Student: The target is a nucleotide-diphospho-sugar transferase domain-containing protein from Cyanophyceae, possibly just one domain of it: MSLRGVLYCAIESPAYLEAAVVSAFALRQLEPELPITLITDLPLPISALRQQGIMVKPVEIPNQWRSPGGFASRLVKTSLPEFSDFEQTLYLDADVLPILPIHAIWSYLEADDLVMKPDVQAQIGQCDHIDEHEKQYTLKHCPPDTPHYNAGVMLWRRTPSTTALFQAWKAEWQVFRQHDQLAFVRALQTHPIPIVALPDFYNFPAHLLTATEIERNEVRLLHCLKGFVRVGRFRAIAERLMPESTERALSVLQQAA

The starting design is a 63-residue minibinder: MSELSKKMKRKADEIIEEKKDKLSKADLLKEVLTAMMVFYDSFNEDEKDVYDRLYDEYEEEKS

Co-folded model of the target and the binder:
Amino acid sequence: MSLRGVLYCAIESPAYLEAAVVSAFALRQLEPELPITLITDLPLPISALRQQGIMVKPVEIPNQWRSPGGFASRLVKTSLPEFSDFEQTLYLDADVLPILPIHAIWSYLEADDLVMKPDVQAQIGQCDHIDEHEKQYTLKHCPPDTPHYNAGVMLWRRTPSTTALFQAWKAEWQVFRQHDQLAFVRALQTHPIPIVALPDFYNFPAHLLTATEIERNEVRLLHCLKGFVRVGRFRAIAERLMPESTERALSVLQQAA
Amino acid sequence: MSELSKKMKRKADEIIEEKKDKLSKADLLKEVLTAMMVFYDSFNEDEKDVYDRLYDEYEEEKS
């Protein structure tokens, strides 16, 4: 079992598969030695990606888990320890773009076994765009000021406690089979573990990025929220900020740059 | 030809025969590749080459 590595997940959506590959090539450019695994149910050029040091793990998603909303990726995301070959795992959503080296991120595991950033909506009572039935269900079990975490960047050590938390997360997610983050909050109620706060520069909302932050070389992982992938903004940002790795990724996928 | 290779060829032939009149060539290739890719790590080098060539054809057809 390798010490450290990165997982990406792209299920059902060709656009998110492209985003994950673009992100993985950006990460490979910035971290030449870091193992990278991409979990997907979609066809891709497996040999070509493996020649670039990107391990492809194909998965089969049973039809009962496929929905028009495309949430089947959360079945995999709540099962990530089952797909990791690493003692220490960094998970990145497909819409998280590395723009600067991240090797210092691993030091946050010195404090405890799970590292995440508070969500921009930092308390569960602030969630206003998640299914109202799931929100009210969560509020029956958790006060409105319960911390809300962003699951787009997750760093953890394999332990019995982190493994059990993911198992509880999967069970909670299955109640609604929709969004993952309120299910994560519910799982923490029955499987509490300390969460080390990840700095903003390792999970930075792309819609808040300024020229000043780019000039200061402060942001390392850019989280392209708000459906940027589906509207073409993720690719545009990647072409601007990581042009060489983006060109290579698109060439391997046989898409015009 | 390995037993896996024979099984995958039979599966591919079944998909093609069942769906060739119902799907575009690109969608047919997508279904065949999806069925094959779960077993990619069990493939020998010749079988991996077959997958890779089918993937290249799929990309040509969908563009």

How does it sit?

Tutor: The structures, and every verdict on whether binding rises, falls or holds, are computed rather than measured. The binder's second and third helices cover a target loop around Pro43, which touches binder Lys30, Leu33, Met37, Tyr55 and Tyr58. Binder Tyr51 hydrogen-bonds to the backbone of target Leu44. On the adjoining target helix, Ser47 hydrogen-bonds with binder Tyr40 and Asp52, and Arg50 forms a salt bridge with binder Asp41.

Student: How is binding affected by p.Thr34Tyr and p.Val38Tyr, in the binder's second helix?

Tutor: Negatively, by prediction. Both original residues only graze the target. Tyr34 now rests on target Asp41, while Tyr38 meets target Pro58 and Val59 and hydrogen-bonds to the Glu60 backbone. The added contacts don't explain the decline. The starting design remains the current lead.

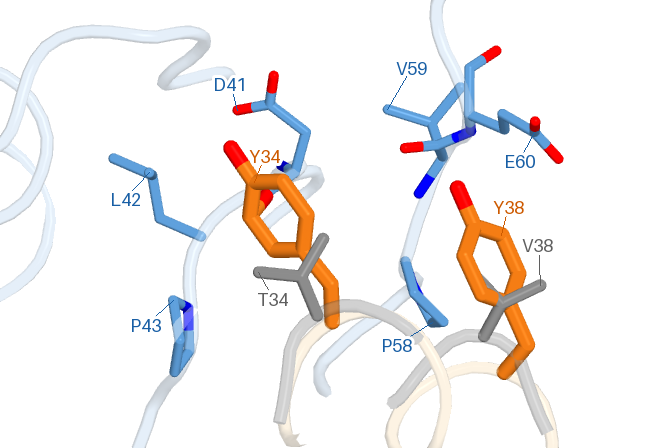
Substitutions p.Thr34Tyr and p.Val38Tyr near target Asp41, Pro58, Val59 and Glu60, with old side chains gray, new ones orange and target residues blue. The close-ups each come from a single predicted structure, whose polar contacts are dashed; the text goes by what most predictions agree on, which may be fewer bonds.

Student: Up, down or flat: binding after p.Glu59Arg, in the third helix?

Tutor: Up, as modelled. Glu59 merely brushes target Leu253, whereas arginine lies against target Gln254 and Gln255 and hydrogen-bonds to their backbone. It can donate hydrogen bonds to carbonyls, as glutamate cannot, which probably suits this end of a target helix. This mutant becomes the current lead.

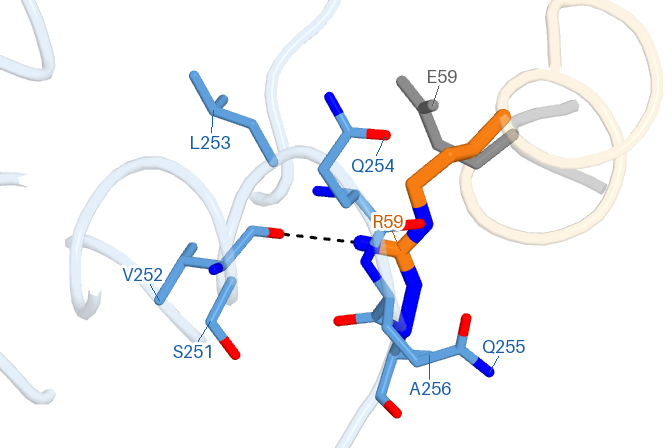
Substitution p.Glu59Arg beside target Leu253, Gln254 and Gln255.

Student: Would the binder bind better or worse after p.Asp52Gln and p.Asp56Trp, in that same helix?

Tutor: Far worse, the prediction says. Asp52 hydrogen-bonds to target Ser47 and Asp56 touches target Ala256, but the mutant cannot be placed reliably, so its contacts are unknown. Either substitution could be responsible, and neither is kept.

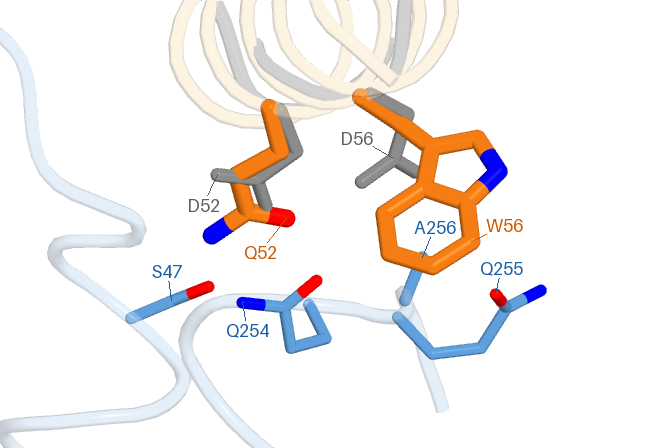
Substitutions p.Asp52Gln and p.Asp56Trp, overlaid on the earlier pose, near target Ser47 and Ala256.

Student: Does p.Asp41Gln, in the second helix, help or hurt?

Tutor: It hurts predicted binding badly, leaving no trustworthy docked arrangement. Glutamine is longer and neutral, so it cannot reproduce the salt bridge to target Arg50. That charge pair is probably an anchor, and binder Asp41 stays.

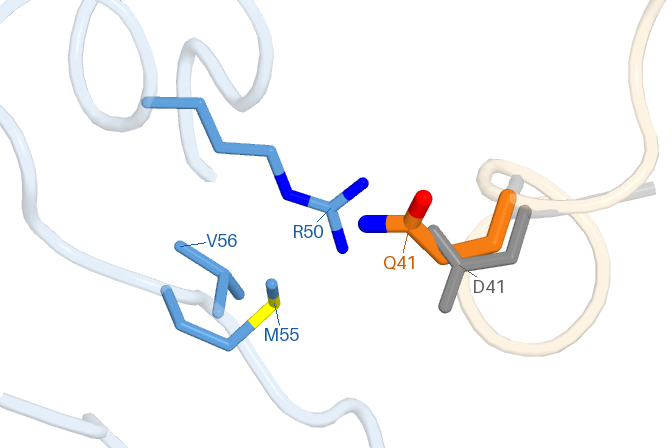
Substitution p.Asp41Gln, overlaid on the earlier pose, near target Arg50.

Student: Is the mutant with p.Val38Leu and p.Asp52Glu worth synthesizing if I want tighter binding?

Tutor: Likely yes, since predicted binding improves. Binder Val38 touches only target Pro58, while the longer leucine also reaches Val59 and Glu60. Glu52 trades aspartate's hydrogen bond with target Ser47 for bonds to the backbone of Ile46 and Ser47, at the start of a helix, where a carboxylate is generally welcome. Binder Met37 also gains contact with target Ile46. Credit can't be divided, and both substitutions enter the current lead.

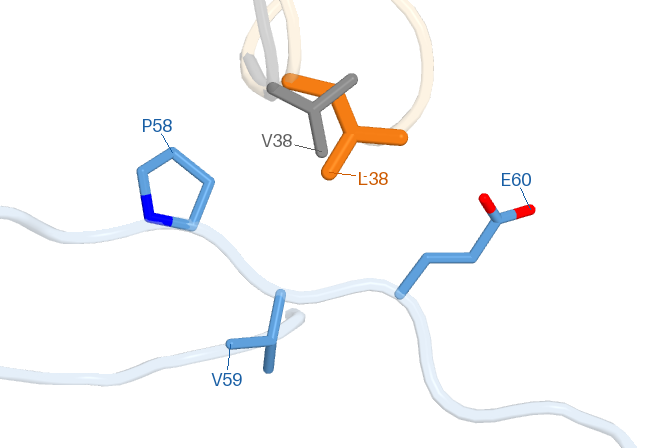
Substitution p.Val38Leu beside target Pro58, Val59 and Glu60.

Student: How is binding affected by p.Leu33Gln, p.Asp41Asn and p.Glu60Tyr together?

Tutor: Very negatively in the prediction, which finds no convincing placement. Binder Leu33 normally covers target Pro43, and binder Glu60, in the third helix, has no stable partner. Losing the charge opposite target Arg50 again is a plausible cause, though a polar residue beside the proline may contribute. All are discarded.

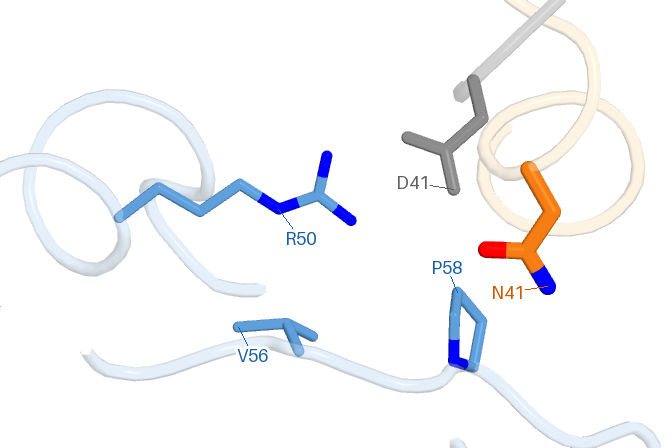
Substitution p.Asp41Asn, overlaid on the earlier pose, near target Arg50.

Student: Up, down or flat after p.Glu52Asp, p.Arg53Lys and p.Arg59Glu, all in the third helix?

Tutor: Down, as computed. Asp52 bonds to target Ser47 but lacks glutamate's backbone bonds, and binder Met37 leaves target Ile46. Position 53 has no lasting contact either way. Glu59 gives up target Gln254 and Gln255 and just skims Leu253. Reversing the helpful arginine substitution is a reasonable suspect, though it isn't isolated here. The current lead stands.

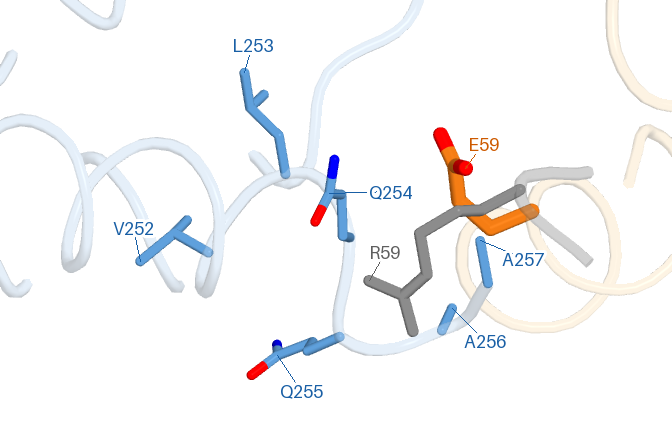
Substitution p.Arg59Glu near target Leu253, Gln254 and Gln255.

Student: Would it bind better or worse with p.Glu52Ile alone?

Tutor: Much worse is the expectation, and no dependable complex emerges. Isoleucine's branched hydrocarbon side chain cannot hydrogen-bond to the backbone of target Ile46 and Ser47, which suggests this spot needs a polar partner. Glu52 stays.

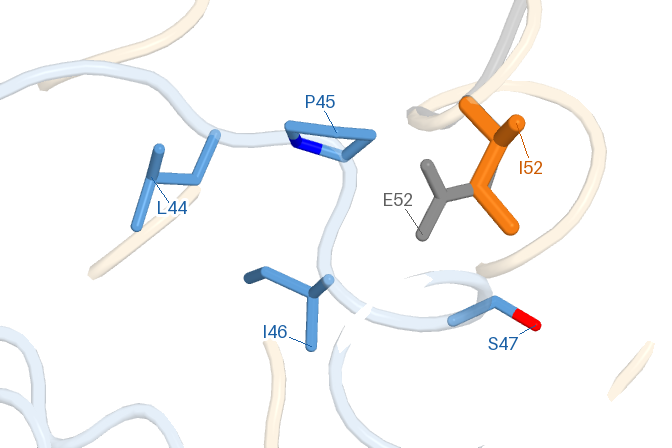
Substitution p.Glu52Ile, overlaid on the earlier pose, near target Ile46 and Ser47.

Student: Do p.Glu52Leu and p.Tyr55Trp help or hurt?

Tutor: They are predicted to hurt greatly, leaving the binder's position uncertain. Leucine removes the same hydrogen bonding, while tryptophan enlarges the ring that lies on target Pro43, Leu44 and Pro45. The isoleucine result suggests leucine could suffice to explain this. Neither is carried forward.

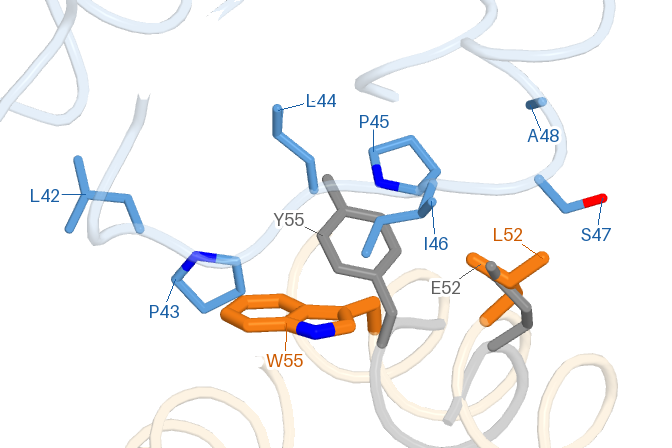
Substitutions p.Glu52Leu and p.Tyr55Trp, overlaid on the earlier pose, along target Pro43 through Ser47.

Student: For tighter binding, is a mutant with p.Tyr40Gln, p.Glu52Asn and p.Arg59Leu worth making?

Tutor: No, it is predicted to bind far worse. Binder Tyr40 leans on target Ile46 and Arg50; glutamine keeps the former contact and hydrogen-bonds to target Arg50 and the Val56 backbone. However, Asn52 hardly reaches target Ser47, and Leu59 leaves target Gln254 and Gln255. Binder Met37 and Leu38 lose some packing too. No single substitution can be blamed, and the current lead is unchanged.

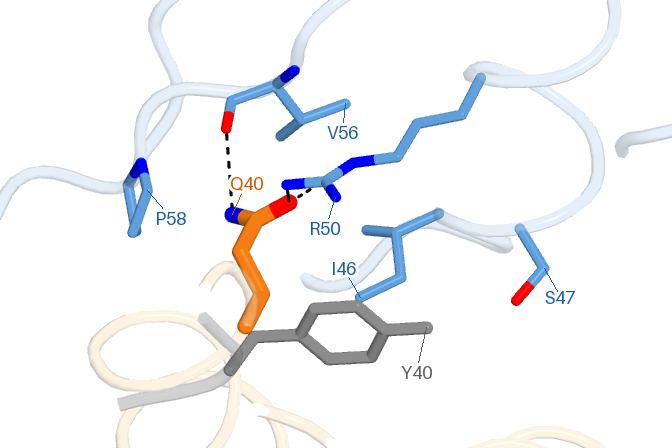
Substitution p.Tyr40Gln near target Ile46, Arg50 and Val56.

Student: How is binding affected by p.Asp56Tyr?

Tutor: It isn't, really, as modelled. Asp56 has no stable contact in the current lead. Tyrosine nestles against target Pro45, Gln254, Gln255 and Ala256 and bonds to the Val252 backbone. Binder Tyr55 and Arg59 gain hydrogen bonds to the target Leu253 backbone, but Arg59 loses its packing on those glutamines. Perhaps the changes cancel. The mutant isn't adopted.

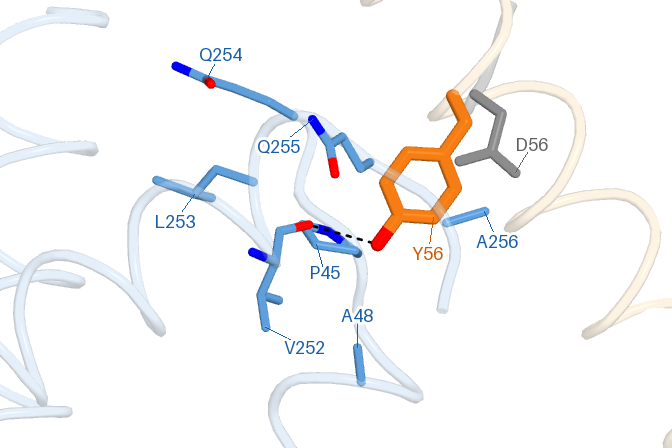
Substitution p.Asp56Tyr near target Pro45 and Val252 through Ala256.

Student: Up, down or flat after p.Glu14Lys, in the first helix?

Tutor: Flat, by prediction. Neither side chain steadily engages the target, which probably explains why reversing the charge matters so little. Glu14 stays.

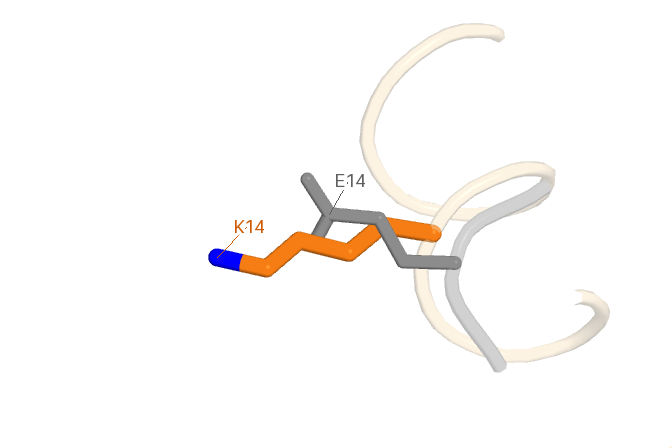
Substitution p.Glu14Lys, with no target residue close enough to draw.

Student: Better or worse after p.Ala12Val, p.Glu52Asp and p.Asp56Tyr?

Tutor: Better, as computed, and this becomes the current lead. Position 12, in the first helix, has no steady target contact before or after. Asp52 exchanges the backbone bonds for a hydrogen bond to target Ser47, and Tyr56 again spans target Pro45 and the stretch from Val252 to Ala256. Binder Tyr40 gains a bond to the target Ser47 backbone, and Tyr55 and Arg59 to that of target Leu253, though Arg59 leaves target Gln255. Since Tyr56 alone was neutral, the gain seems to need one or both of the other substitutions, but the contacts don't settle how.

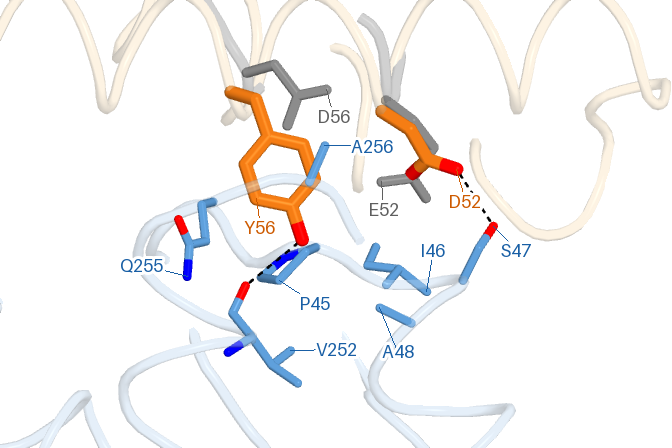
Substitutions p.Asp56Tyr and p.Glu52Asp near target Pro45, Ser47, Val252 and Gln255.

Student: Do p.Lys11Arg, p.Tyr55Phe and p.Arg59Thr help or hurt?

Tutor: They hurt severely in the prediction, with no credible bound arrangement. In the current lead, first-helix Lys11 forms a salt bridge with target Glu60, while Tyr55 and Arg59 bond to the target Leu253 backbone. Arginine preserves lysine's charge, but phenylalanine lacks the hydroxyl and threonine lacks the reach, so losing those backbone bonds may be the cause. None is kept.

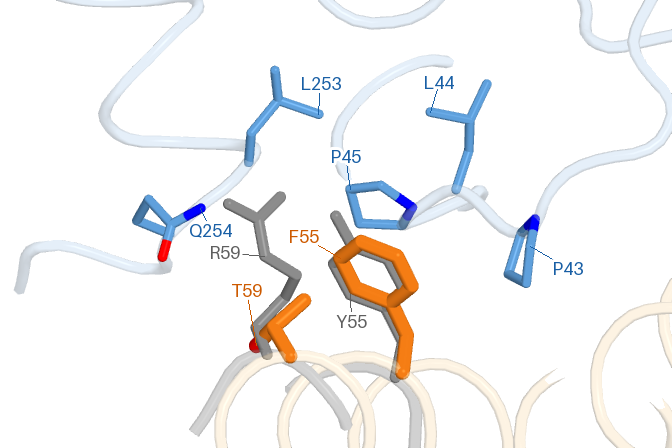
Substitutions p.Tyr55Phe and p.Arg59Thr near target Pro43, Pro45 and Leu253.

Student: Is p.Tyr55Leu worth synthesizing for tighter binding?

Tutor: No, it is expected to bind worse. Leucine still covers target Pro43, Leu44 and Pro45 but loses the bond to Leu253. Binder Asp52 also loses its bond to target Ser47, and Tyr56 its contacts with target Pro45 and Val252. Tyr55 seems to support its neighbours as well as contacting the target, and it stays.

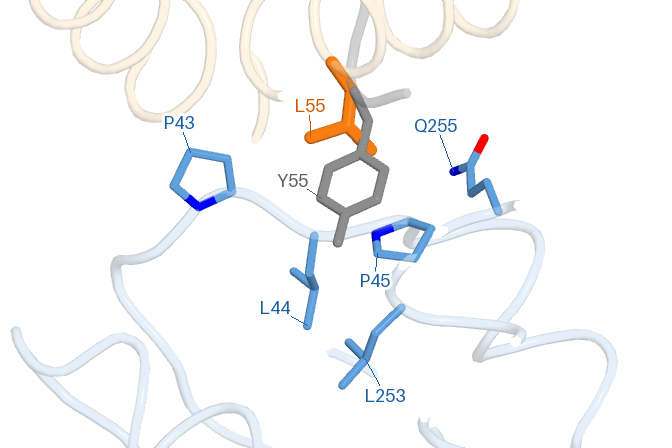
Substitution p.Tyr55Leu near target Pro43, Leu44, Pro45 and Leu253.

Student: How is binding affected by p.Tyr55Ile with p.Tyr56Leu?

Tutor: Negatively, as modelled. Ile55 keeps target Pro43 and Leu44 but loses Pro45 and Leu253, and Leu56 only grazes target Gln255. Binder Tyr40 picks up target Arg50, and Arg59 bonds to the target Gln254 backbone, apparently without making up for the missing rings and hydroxyls. Both tyrosines stay.

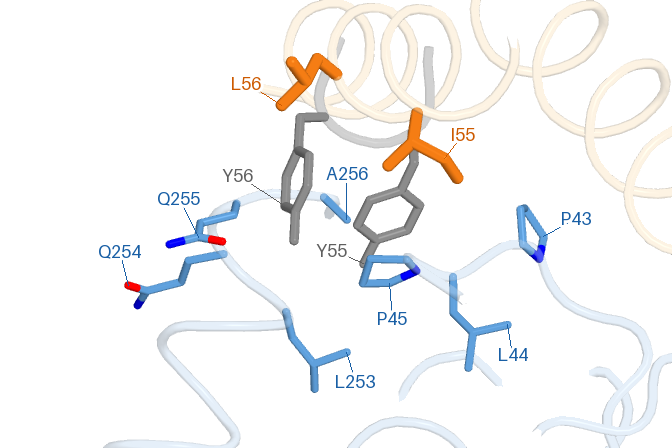
Substitutions p.Tyr55Ile and p.Tyr56Leu near target Pro43, Pro45, Leu253 and Gln255.

Student: Up, down or flat after p.Tyr40Gln and p.Tyr55Trp?

Tutor: Sharply down, by prediction. Gln40 still touches target Ile46 but swaps tyrosine's bonds with target Ser47 for bonds to Arg50 and the Val56 backbone. Trp55 covers the same loop without bonding to target Leu253. Despite some new packing elsewhere, binder Asp52 loses target Ser47, Leu38 loses target Val59, and Tyr56 loses target Pro45. Abandoning Ser47 may matter, but the substitutions' effects can't be separated, and neither is kept.

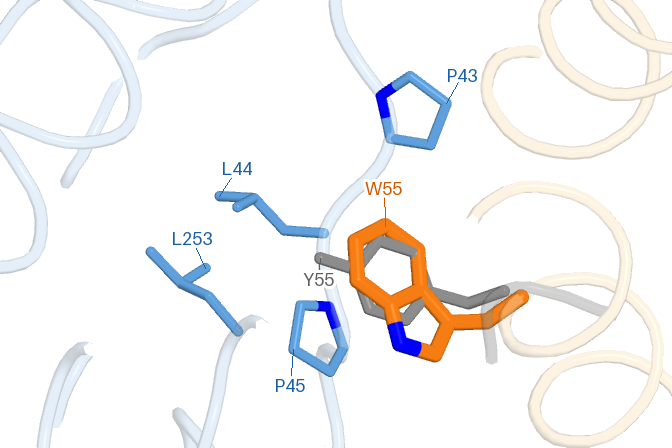
Substitution p.Tyr55Trp near target Pro43, Leu44, Pro45 and Leu253.

Student: Which design comes out best overall?

Tutor: The one carrying p.Ala12Val, p.Val38Leu, p.Asp56Tyr and p.Glu59Arg, with position 52 back at aspartate. Its interface is confidently modelled, and it is predicted to bind far better than the start: MSELSKKMKRKVDEIIEEKKDKLSKADLLKEVLTAMMLFYDSFNEDEKDVYDRLYYEYREEKS

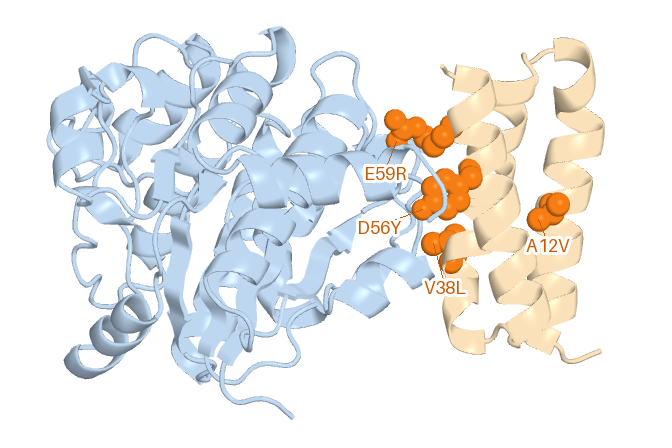
The whole final complex, with the target pale blue, the binder pale orange and side chains that differ from the start as orange spheres.

Student: So what does this target want from a binder?

Tutor: The predictions favor a nonpolar surface over target Pro43, including binder Leu33, Met37 and Tyr58, bordered by specific polar partners. These are aspartate at binder position 41 for target Arg50, aspartate or glutamate at 52 for the helix start at target Ser47, and arginine at 59 for the target backbone around Leu253. They also favor tyrosine at 55, whose ring covers the loop while it hydrogen-bonds to that same backbone. Binder Leu38, Tyr40 and Tyr56 have support only from combined substitutions.

They disfavor neutralizing position 41, making 52 hydrophobic or replacing Tyr55 with an aliphatic residue. Extra bulk also deserves caution: tyrosines at 34 and 38 together touch more of the target, yet lower predicted binding.